The target is an IraD/Gp25-like domain-containing protein from Sphingomonadales.

Target sequence: MVGMDKKTGKAIGREQHIVQSIEDILTTPKGTRVMRRDYGASYLAEDGSFRIGTSGVAIASEATELLKEYEPRISIGDVSTRMNGDKLDAIAVSYTDVEGGGVKETQVVFA

Starting minibinder sequence: GKSPYEKFFEAFKLMAEKLKGKGHPEFQELAKKAENKSPKERFKTIRKVLGENQELMNIFLKGYIKMKDKKERKRILSLFKKLDEEEAQ

Predicted structure:
């Protein structure tokens, strides 16, 4: 995907593209991409629903592995989960762009 | 051989030792308190404590994130996934 600002291709497009990539990686059920069957999260069922019983530590650990594998433009700082009862509410990620800049944070919200 | 619950506790103790070396002895203390429990109850106890204490969870995850050995990280993740599934049945 080309950056979000087609005129400049500069850091604004890159930052937004990275955030979209993080969201896509963490919200895509594993096995649902025909050409990339290892892509995606096993804490999600194929229909996108959260697999009840998956612990926060397993979710955050897998999120870490997925981002390390599929988003090489960042260095992961912290990953944390927010649970609402037995359901996954959000994954919070802090990271730095390998090309520079300060620590950035994004939150991926689940239904 | 060793059950997945036994393998989990061995891996947790190694992580706890690393975290103590980084100034976080709470995980060794947790391992010590859980040591007298069955392998299954050790897992349930550790998971409950981490799930109820966000500060400890965050510290554990920072240790996990910083592990250099990718195979060992994935092995630990695989054990959490497997045992989560066992407990959900």
């Amino acid at each position: 995907m080309v950056g979000m600002d087609k005129k400049t291709g500069k850091a604004i497009g890159r930052e937004q593209h990275i955030v979209q990539s993080i969201e896509d990686i963490l919200t895509t059920p594993k096995g649902t991409r025909v050409m990339r069957r290892d892509y995606g999260a096993s804490y999600l069922a194929e229909d996108g629903s959260f697999r009840i019983g998956t612990s926060g530590v397993a979710i955050a650990s897998e999120a870490t592995e997925l981002l390390k594998e599929y988003e090489p433009r960042i260095s992961i700082g912290d990953v944390s989960t927010r649970m609402n009862g037995d359901k996954l509410d959000a994954i919070a990620v802090s990271y730095t762009d390998v090309e520079g800049g300060g620590v950035k944070e994004t939150q991926v919200v689940f239904a | 051989g060793k059950s997945p619950y036994e393998k989990f506790f061995e891996a947790f103790k190694l992580m706890a030792e690393k975290l103590k070396g980084k100034g976080h002895p709470e995980f060794q203390e947790l391992a010590k308190k859980a040591e007298n429990k069955s392998p299954k109850e050790r897992f349930k106890t550790i998971r409950k404590v981490l799930g109820e204490n966000q500060e400890l969870m965050n510290i554990f995850l920072k240790g996990y994130i910083k592990m250099k050995d990718k195979k060992e990280r994935k092995r630990i993740l695989s054990l959490f996934k497997k045992l989560d599934e066992e407990e959900a049945q």

All structures here, and all gains, losses and ties in binding, are computed rather than measured.

## Candidate 1

How would you describe the impact on binding of mutating the binder's Tyr64 to His and Ile65 to Leu?

Prediction: Negative, most likely. In the starting design, these helix 4 residues rest against the target's Ser61 and Thr64 respectively, and Tyr64 hydrogen-bonds to target Glu65. The candidate cannot be placed reliably, and either mutation could be responsible.

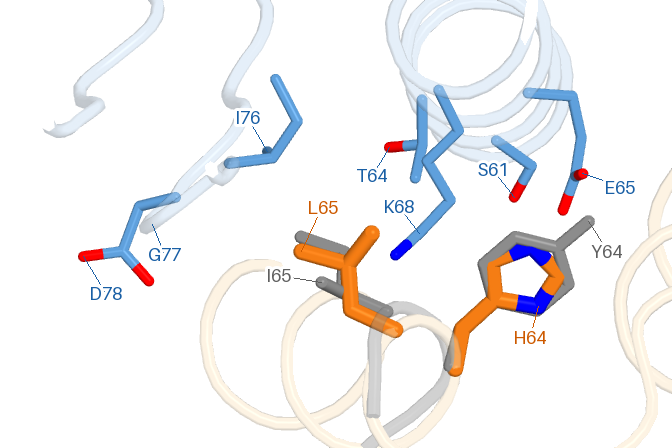
Tyr64 to His and Ile65 to Leu are overlaid on the earlier pose, with old side chains gray, new ones orange and target residues, including Ser61, Thr64 and Glu65, blue. Dashes in these pictures mark polar contacts in a single prediction; only those that persist from model to model count as bonds in the text.

## Candidate 2

Would ordering Gly51 to Asp give me a better binder?

Prediction: Yes, a far better one. Gly51, in helix 3, has no steady contact with the target. Asp hydrogen-bonds to the backbone of target Gly56 and Val57, where exposed NH groups would suit a carboxylate. Binder Gln54 and Asn58 also gain hydrogen bonds, to the target's Val79 backbone and Asp78. This becomes the working design.

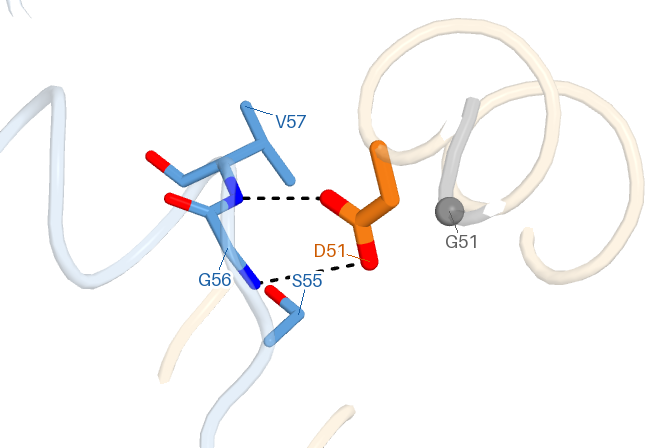
Gly51 to Asp is shown with target Ser55, Gly56 and Val57.

## Candidate 3

What does Asp84 to Ser do to binding?

Prediction: It severely impairs binding. Asp84, in helix 5, lies against the target's Thr54 and Ser55, hydrogen-bonding to both the backbone and side chain of Ser55. With Ser, no dependable binding arrangement emerges, perhaps because the shorter, neutral side chain cannot hold this loop.

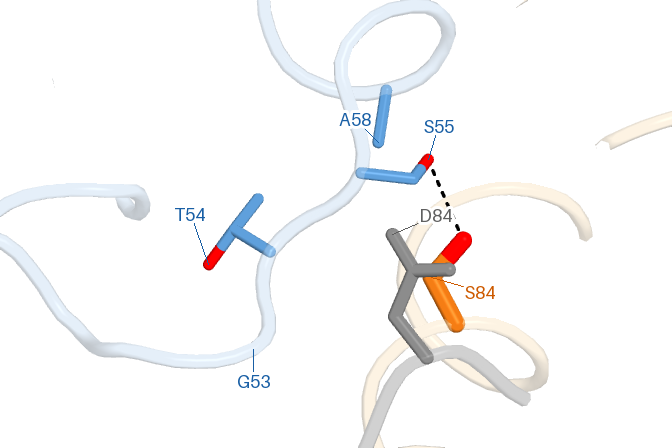
Asp84 to Ser is shown with target Gly53, Thr54, Ser55 and Ala58.

## Candidate 4

Compared with the working design, does the Arg73 to Leu version bind better?

Prediction: No, binding declines sharply. Arg73, in helix 5, forms a salt bridge with target Glu65. Leu lacks both the charge and the reach for that pairing, which may be why the binder's position becomes uncertain.

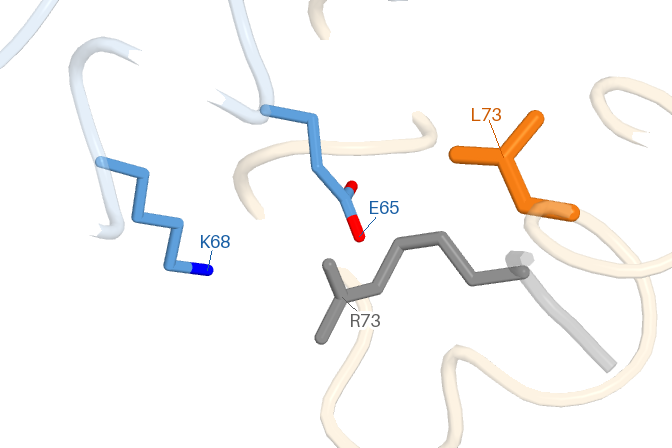
Arg73 to Leu is shown with target Glu65 and Lys68.

## Candidate 5

Does Arg47 to Gln improve complementarity at the interface?

Prediction: No, binding worsens. Arg47, in helix 3, leans on target Ser55. Gln hydrogen-bonds to that serine and touches target Val57, but binder Leu61 loses contact with target Val79. That lost hydrophobic contact may outweigh the new bond.

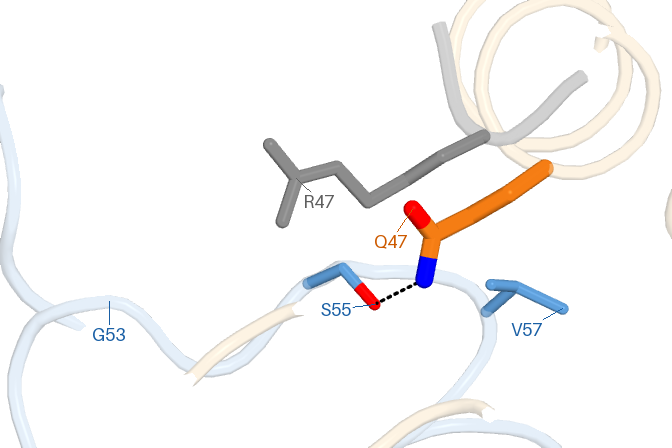
Arg47 to Gln is shown with target Gly53, Ser55 and Val57.

## Candidate 6

How would you describe the impact of Arg47 to His together with Leu61 to Ile?

Prediction: Strongly positive, most likely. His47 hydrogen-bonds to target Ser55, which Arg only rested against. In helix 4, Ile61 keeps Leu's hydrophobic contacts with target Ala60 and Val79 but leaves Ser61. Binder Met57, Lys62 and Tyr64 gain contacts, while Asp51 loses its hold on target Gly56.

The binder may be seated better overall, though neither mutation can be credited alone. Both join Asp51 in the working design.

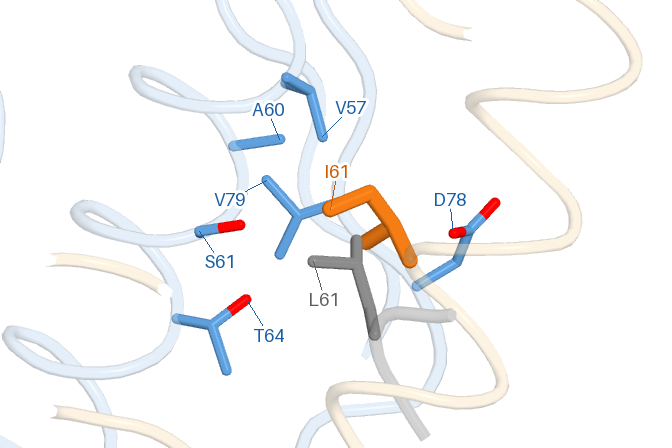
Leu61 to Ile is shown with target Ala60, Ser61 and Val79.

## Candidate 7

Would ordering Tyr64 to Asp with Lys70 to Glu give me a better binder?

Prediction: No, a much worse one. Tyr64 covers target Ser61, Thr64 and Glu65, while Lys70, in helix 5, forms a salt bridge with target Glu69. The candidate has no trustworthy placement. Each mutation puts an acid where a target glutamate was the partner, so repulsion is plausible, as is the missing ring.

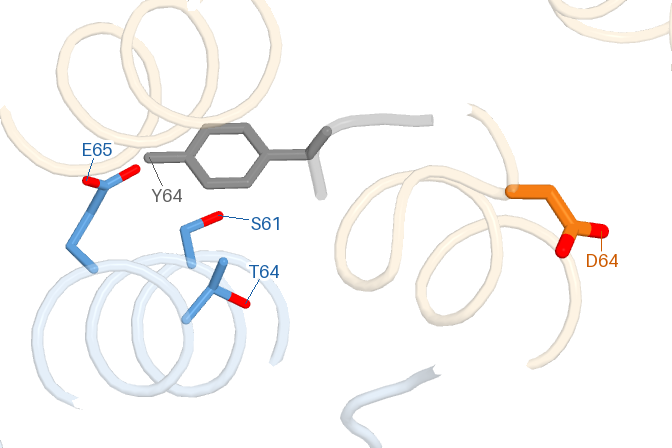
Tyr64 to Asp is overlaid on the earlier pose beside target Ser61, Thr64 and Glu65.

## Candidate 8

What does Met57 to Glu do to binding?

Prediction: It leaves binding essentially unchanged. Binder Met57, in helix 4, sits against target Gly56 and Val57. Glu keeps those contacts and adds hydrogen bonds to the target's Val57 backbone and Thr81. The cost of stripping water from a charged group may cancel that gain. The working design keeps Met.

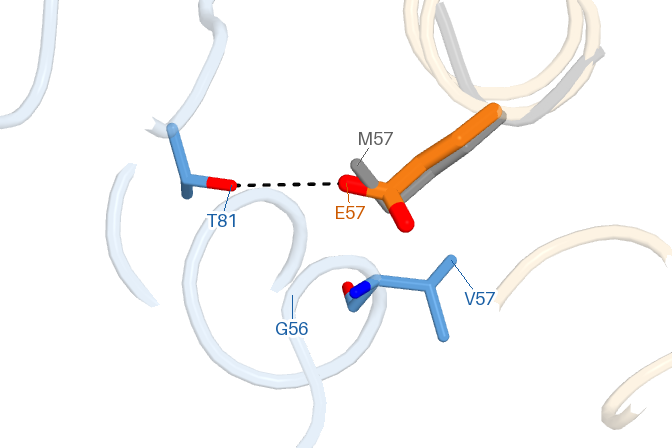
Met57 to Glu is shown with target Gly56, Val57 and Thr81.

## Candidate 9

Does the His47 to Asn version bind better than the working design?

Prediction: No, binding declines steeply. Asn loses the hydrogen bond to target Ser55 and only grazes that residue and Val57. Binder Tyr64 also loses contact with target Thr64. Despite gains elsewhere, including a salt bridge from binder Lys62 to target Asp78, Asn seems too small to support this edge of the interface.

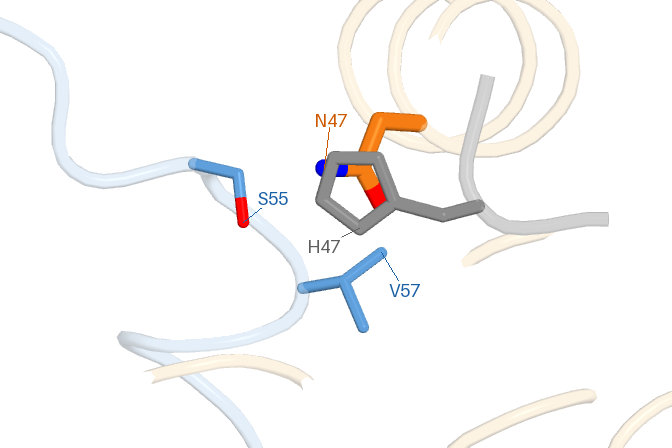
His47 to Asn is shown with target Ser55 and Val57.

## Candidate 10

Does Ile65 to Trp improve complementarity with the target?

Prediction: No, binding worsens greatly. Ile65 fits between the target's helix, at Thr64, and its strand, at Ile76 and Asp78, and its backbone hydrogen-bonds to target Lys68. Trp touches only target Thr64 and Glu65. Binder Ile61 and Lys62 lose their strand contacts too, suggesting that the bulky ring pries helix 4 away.

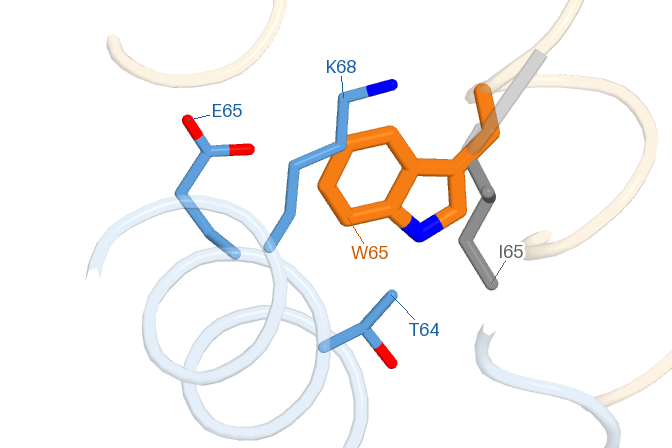
Ile65 to Trp is shown with target Thr64, Glu65 and Lys68, the old binder overlaid on the new pose.

## Candidate 11

How would you describe the impact of Arg73 to Asn plus Leu77 to Phe?

Prediction: Strongly negative, most likely. Arg73 pairs with target Glu65, and Leu77, a turn further along helix 5, nestles against target Ser61, Glu62 and Glu65. The new complex cannot be modelled with confidence. Losing the salt bridge could suffice, as candidate 4 suggests, so the effect of Phe remains unknown.

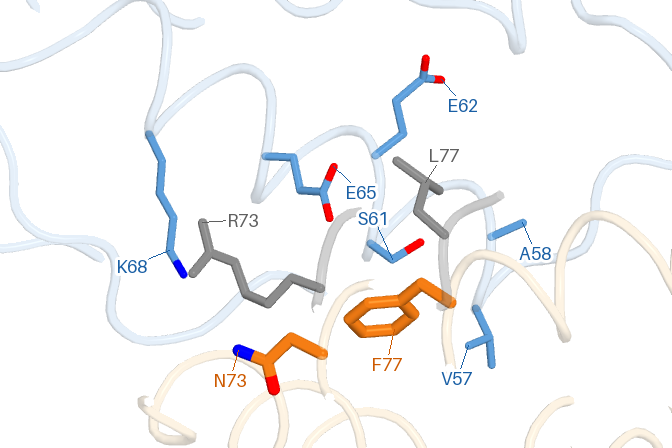
Arg73 to Asn and Leu77 to Phe are shown with target Ser61, Glu62, Glu65 and Lys68.

## Candidate 12

Would ordering His47 to Tyr give me a better binder?

Prediction: No, a roughly equivalent one. Tyr gives up the hydrogen bond to target Ser55 and instead lies against Ser55 and Val57. Given that Gln makes the bond yet fares poorly, a ring that fills this space may matter more than the bond itself. His stays in the working design.

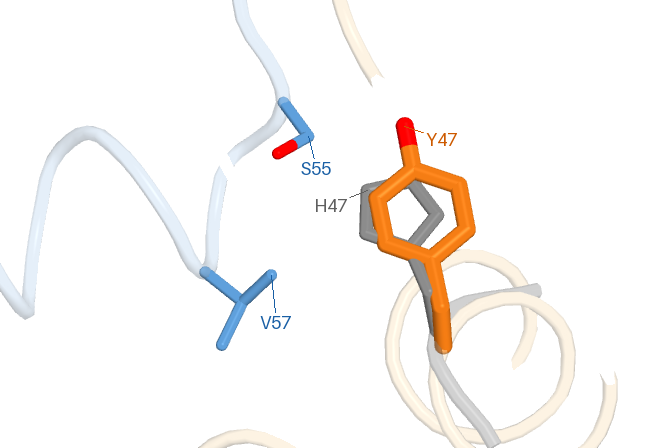
His47 to Tyr is shown with target Ser55 and Val57.

## Candidate 13

What do Leu50 to Gln and Phe80 to Ile together do to binding?

Prediction: They impair it heavily. At position 50, in helix 3, both Leu and Gln merely brush target Val57. At position 80, in helix 5, Ile contacts target Val57 and Ala58 as Phe does. However, binder His47 loses its hydrogen bond, and Leu77 and Asp84 lose contacts. Either the added polarity or the reduced bulk might loosen the fit around Val57.

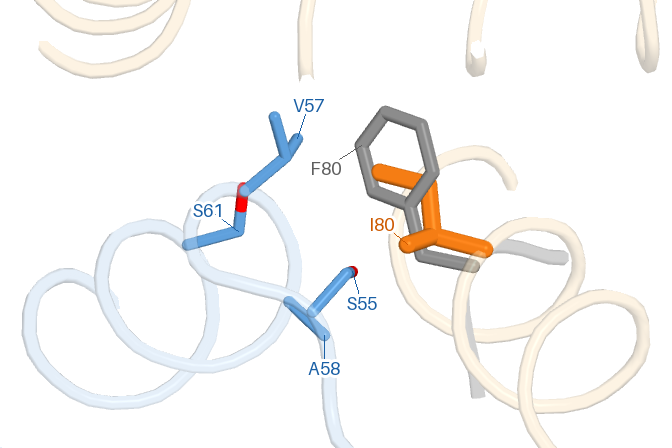
Phe80 to Ile is shown with target Ser55, Val57, Ala58 and Ser61.

## Candidate 14

Does the version with Met57 to Asn and Ile65 to Glu bind better than the working design?

Prediction: No, binding falls substantially. Met57's contacts with target Gly56 and Val57, and Ile65's fit between helix and strand, give way to an uncertain placement. Glu65 on the binder would bring a negative charge near target Asp78, while Asn may be too short. Their effects cannot be separated.

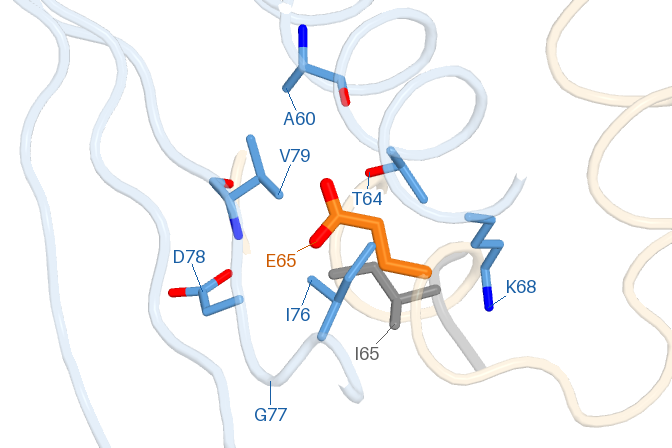
Ile65 to Glu is overlaid on the earlier pose beside target Thr64, Lys68, Ile76 and Asp78.

## Candidate 15

Do Phe60 to Tyr and Ile61 to Arg improve complementarity at the interface?

Prediction: No, binding becomes far worse. In helix 4, Phe60 meets target Val57, and Ile61 meets target Ala60 and Val79. The candidate finds no convincing way to dock. All those partners are nonpolar, so the added hydroxyl, the added charge or both may be hard to bury.

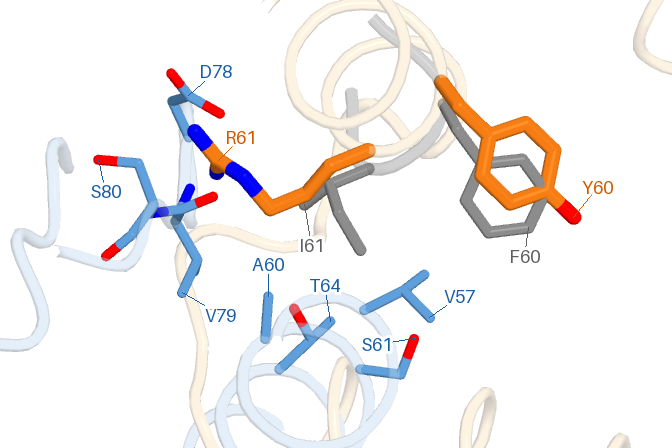
Phe60 to Tyr and Ile61 to Arg are overlaid on the earlier pose beside target Val57, Ala60 and Val79.

## Candidate 16

How would you describe the impact of Asp51 to Leu with Ile65 to Gln?

Prediction: Very negative, most likely. Asp51 only skims target Ser55 and Gly56 in the working design, and Leu settles against Ser55. Gln65 hydrogen-bonds to target Thr64 but gives up Ile's contacts with Ile76 and Asp78. The binder shifts, gaining backbone hydrogen bonds along the target's strand region while losing hydrophobic contacts with target Val57 and Val79. That trade appears unfavorable, whichever mutation drives it.

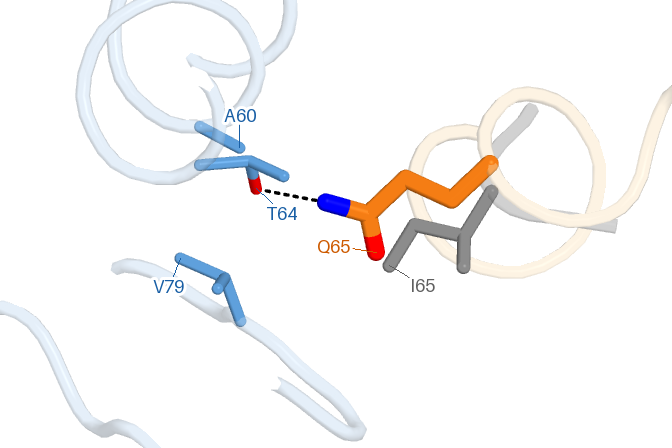
Ile65 to Gln is shown with target Ala60, Thr64 and Val79, the old binder overlaid on the new pose.

## Candidate 17

Would ordering Tyr64 to Ser give me a better binder?

Prediction: No, a far worse one. Tyr64 spans target Ser61, Thr64 and Glu65 and hydrogen-bonds to the glutamate. With Ser, the binder has no well-defined position. A hydroxyl alone seems insufficient without the ring's reach and surface.

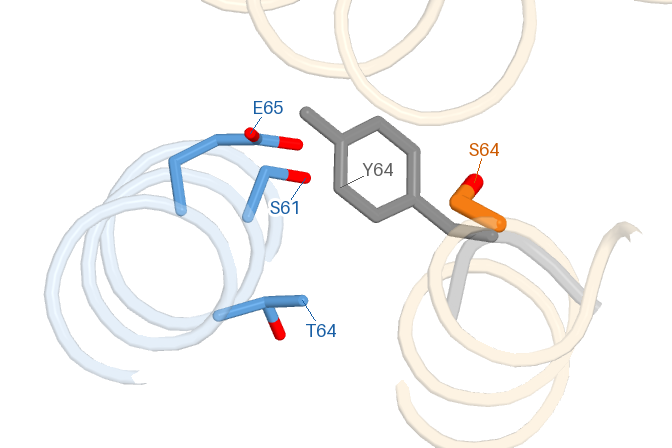
Tyr64 to Ser is overlaid on the earlier pose beside target Ser61, Thr64 and Glu65.

## What this target wants

The best design is candidate 6, carrying Arg47 to His, Gly51 to Asp and Leu61 to Ile. Its interface is modelled with confidence, and it is predicted to bind far better than the starting design.

Final sequence: GKSPYEKFFEAFKLMAEKLKGKGHPEFQELAKKAENKSPKERFKTIHKVLDENQELMNIFIKGYIKMKDKKERKRILSLFKKLDEEEAQ

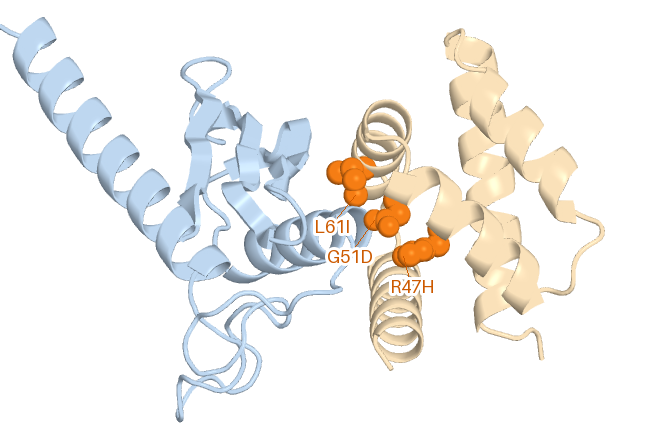
The final complex has the target in pale blue, the binder in pale orange and side chains that differ from the start as orange spheres.

The predictions favor a nonpolar center: binder Phe60 and Phe80 against target Val57, Ile61 against target Ala60 and Val79, and Leu77 along the target's helix. These positions change only in paired mutations, so their individual needs are less certain. Single mutations more directly support a compact hydrophobic residue at binder position 65, between the target's helix and strand, and the large Tyr at 64.

Around that center, they favor matched polar groups. Binder Arg73 pairs with target Glu65, and Asp84 holds target Ser55. Binder Lys70 and Lys81 add salt bridges to target Glu69 and Glu62. At position 51, Asp is much preferred to Gly, although its contacts are faint in the final model. Position 47 suits His or Tyr, and position 57 accepts Met or Glu.

The predictions argue against shrinking Tyr64 or Asp84, removing the charge at 73, placing Trp at 65 or using Asn or Gln at 47. Less conclusively, they warn against polar residues in the center and acids facing the target's acids. An extra hydrogen bond alone does not ensure better predicted binding.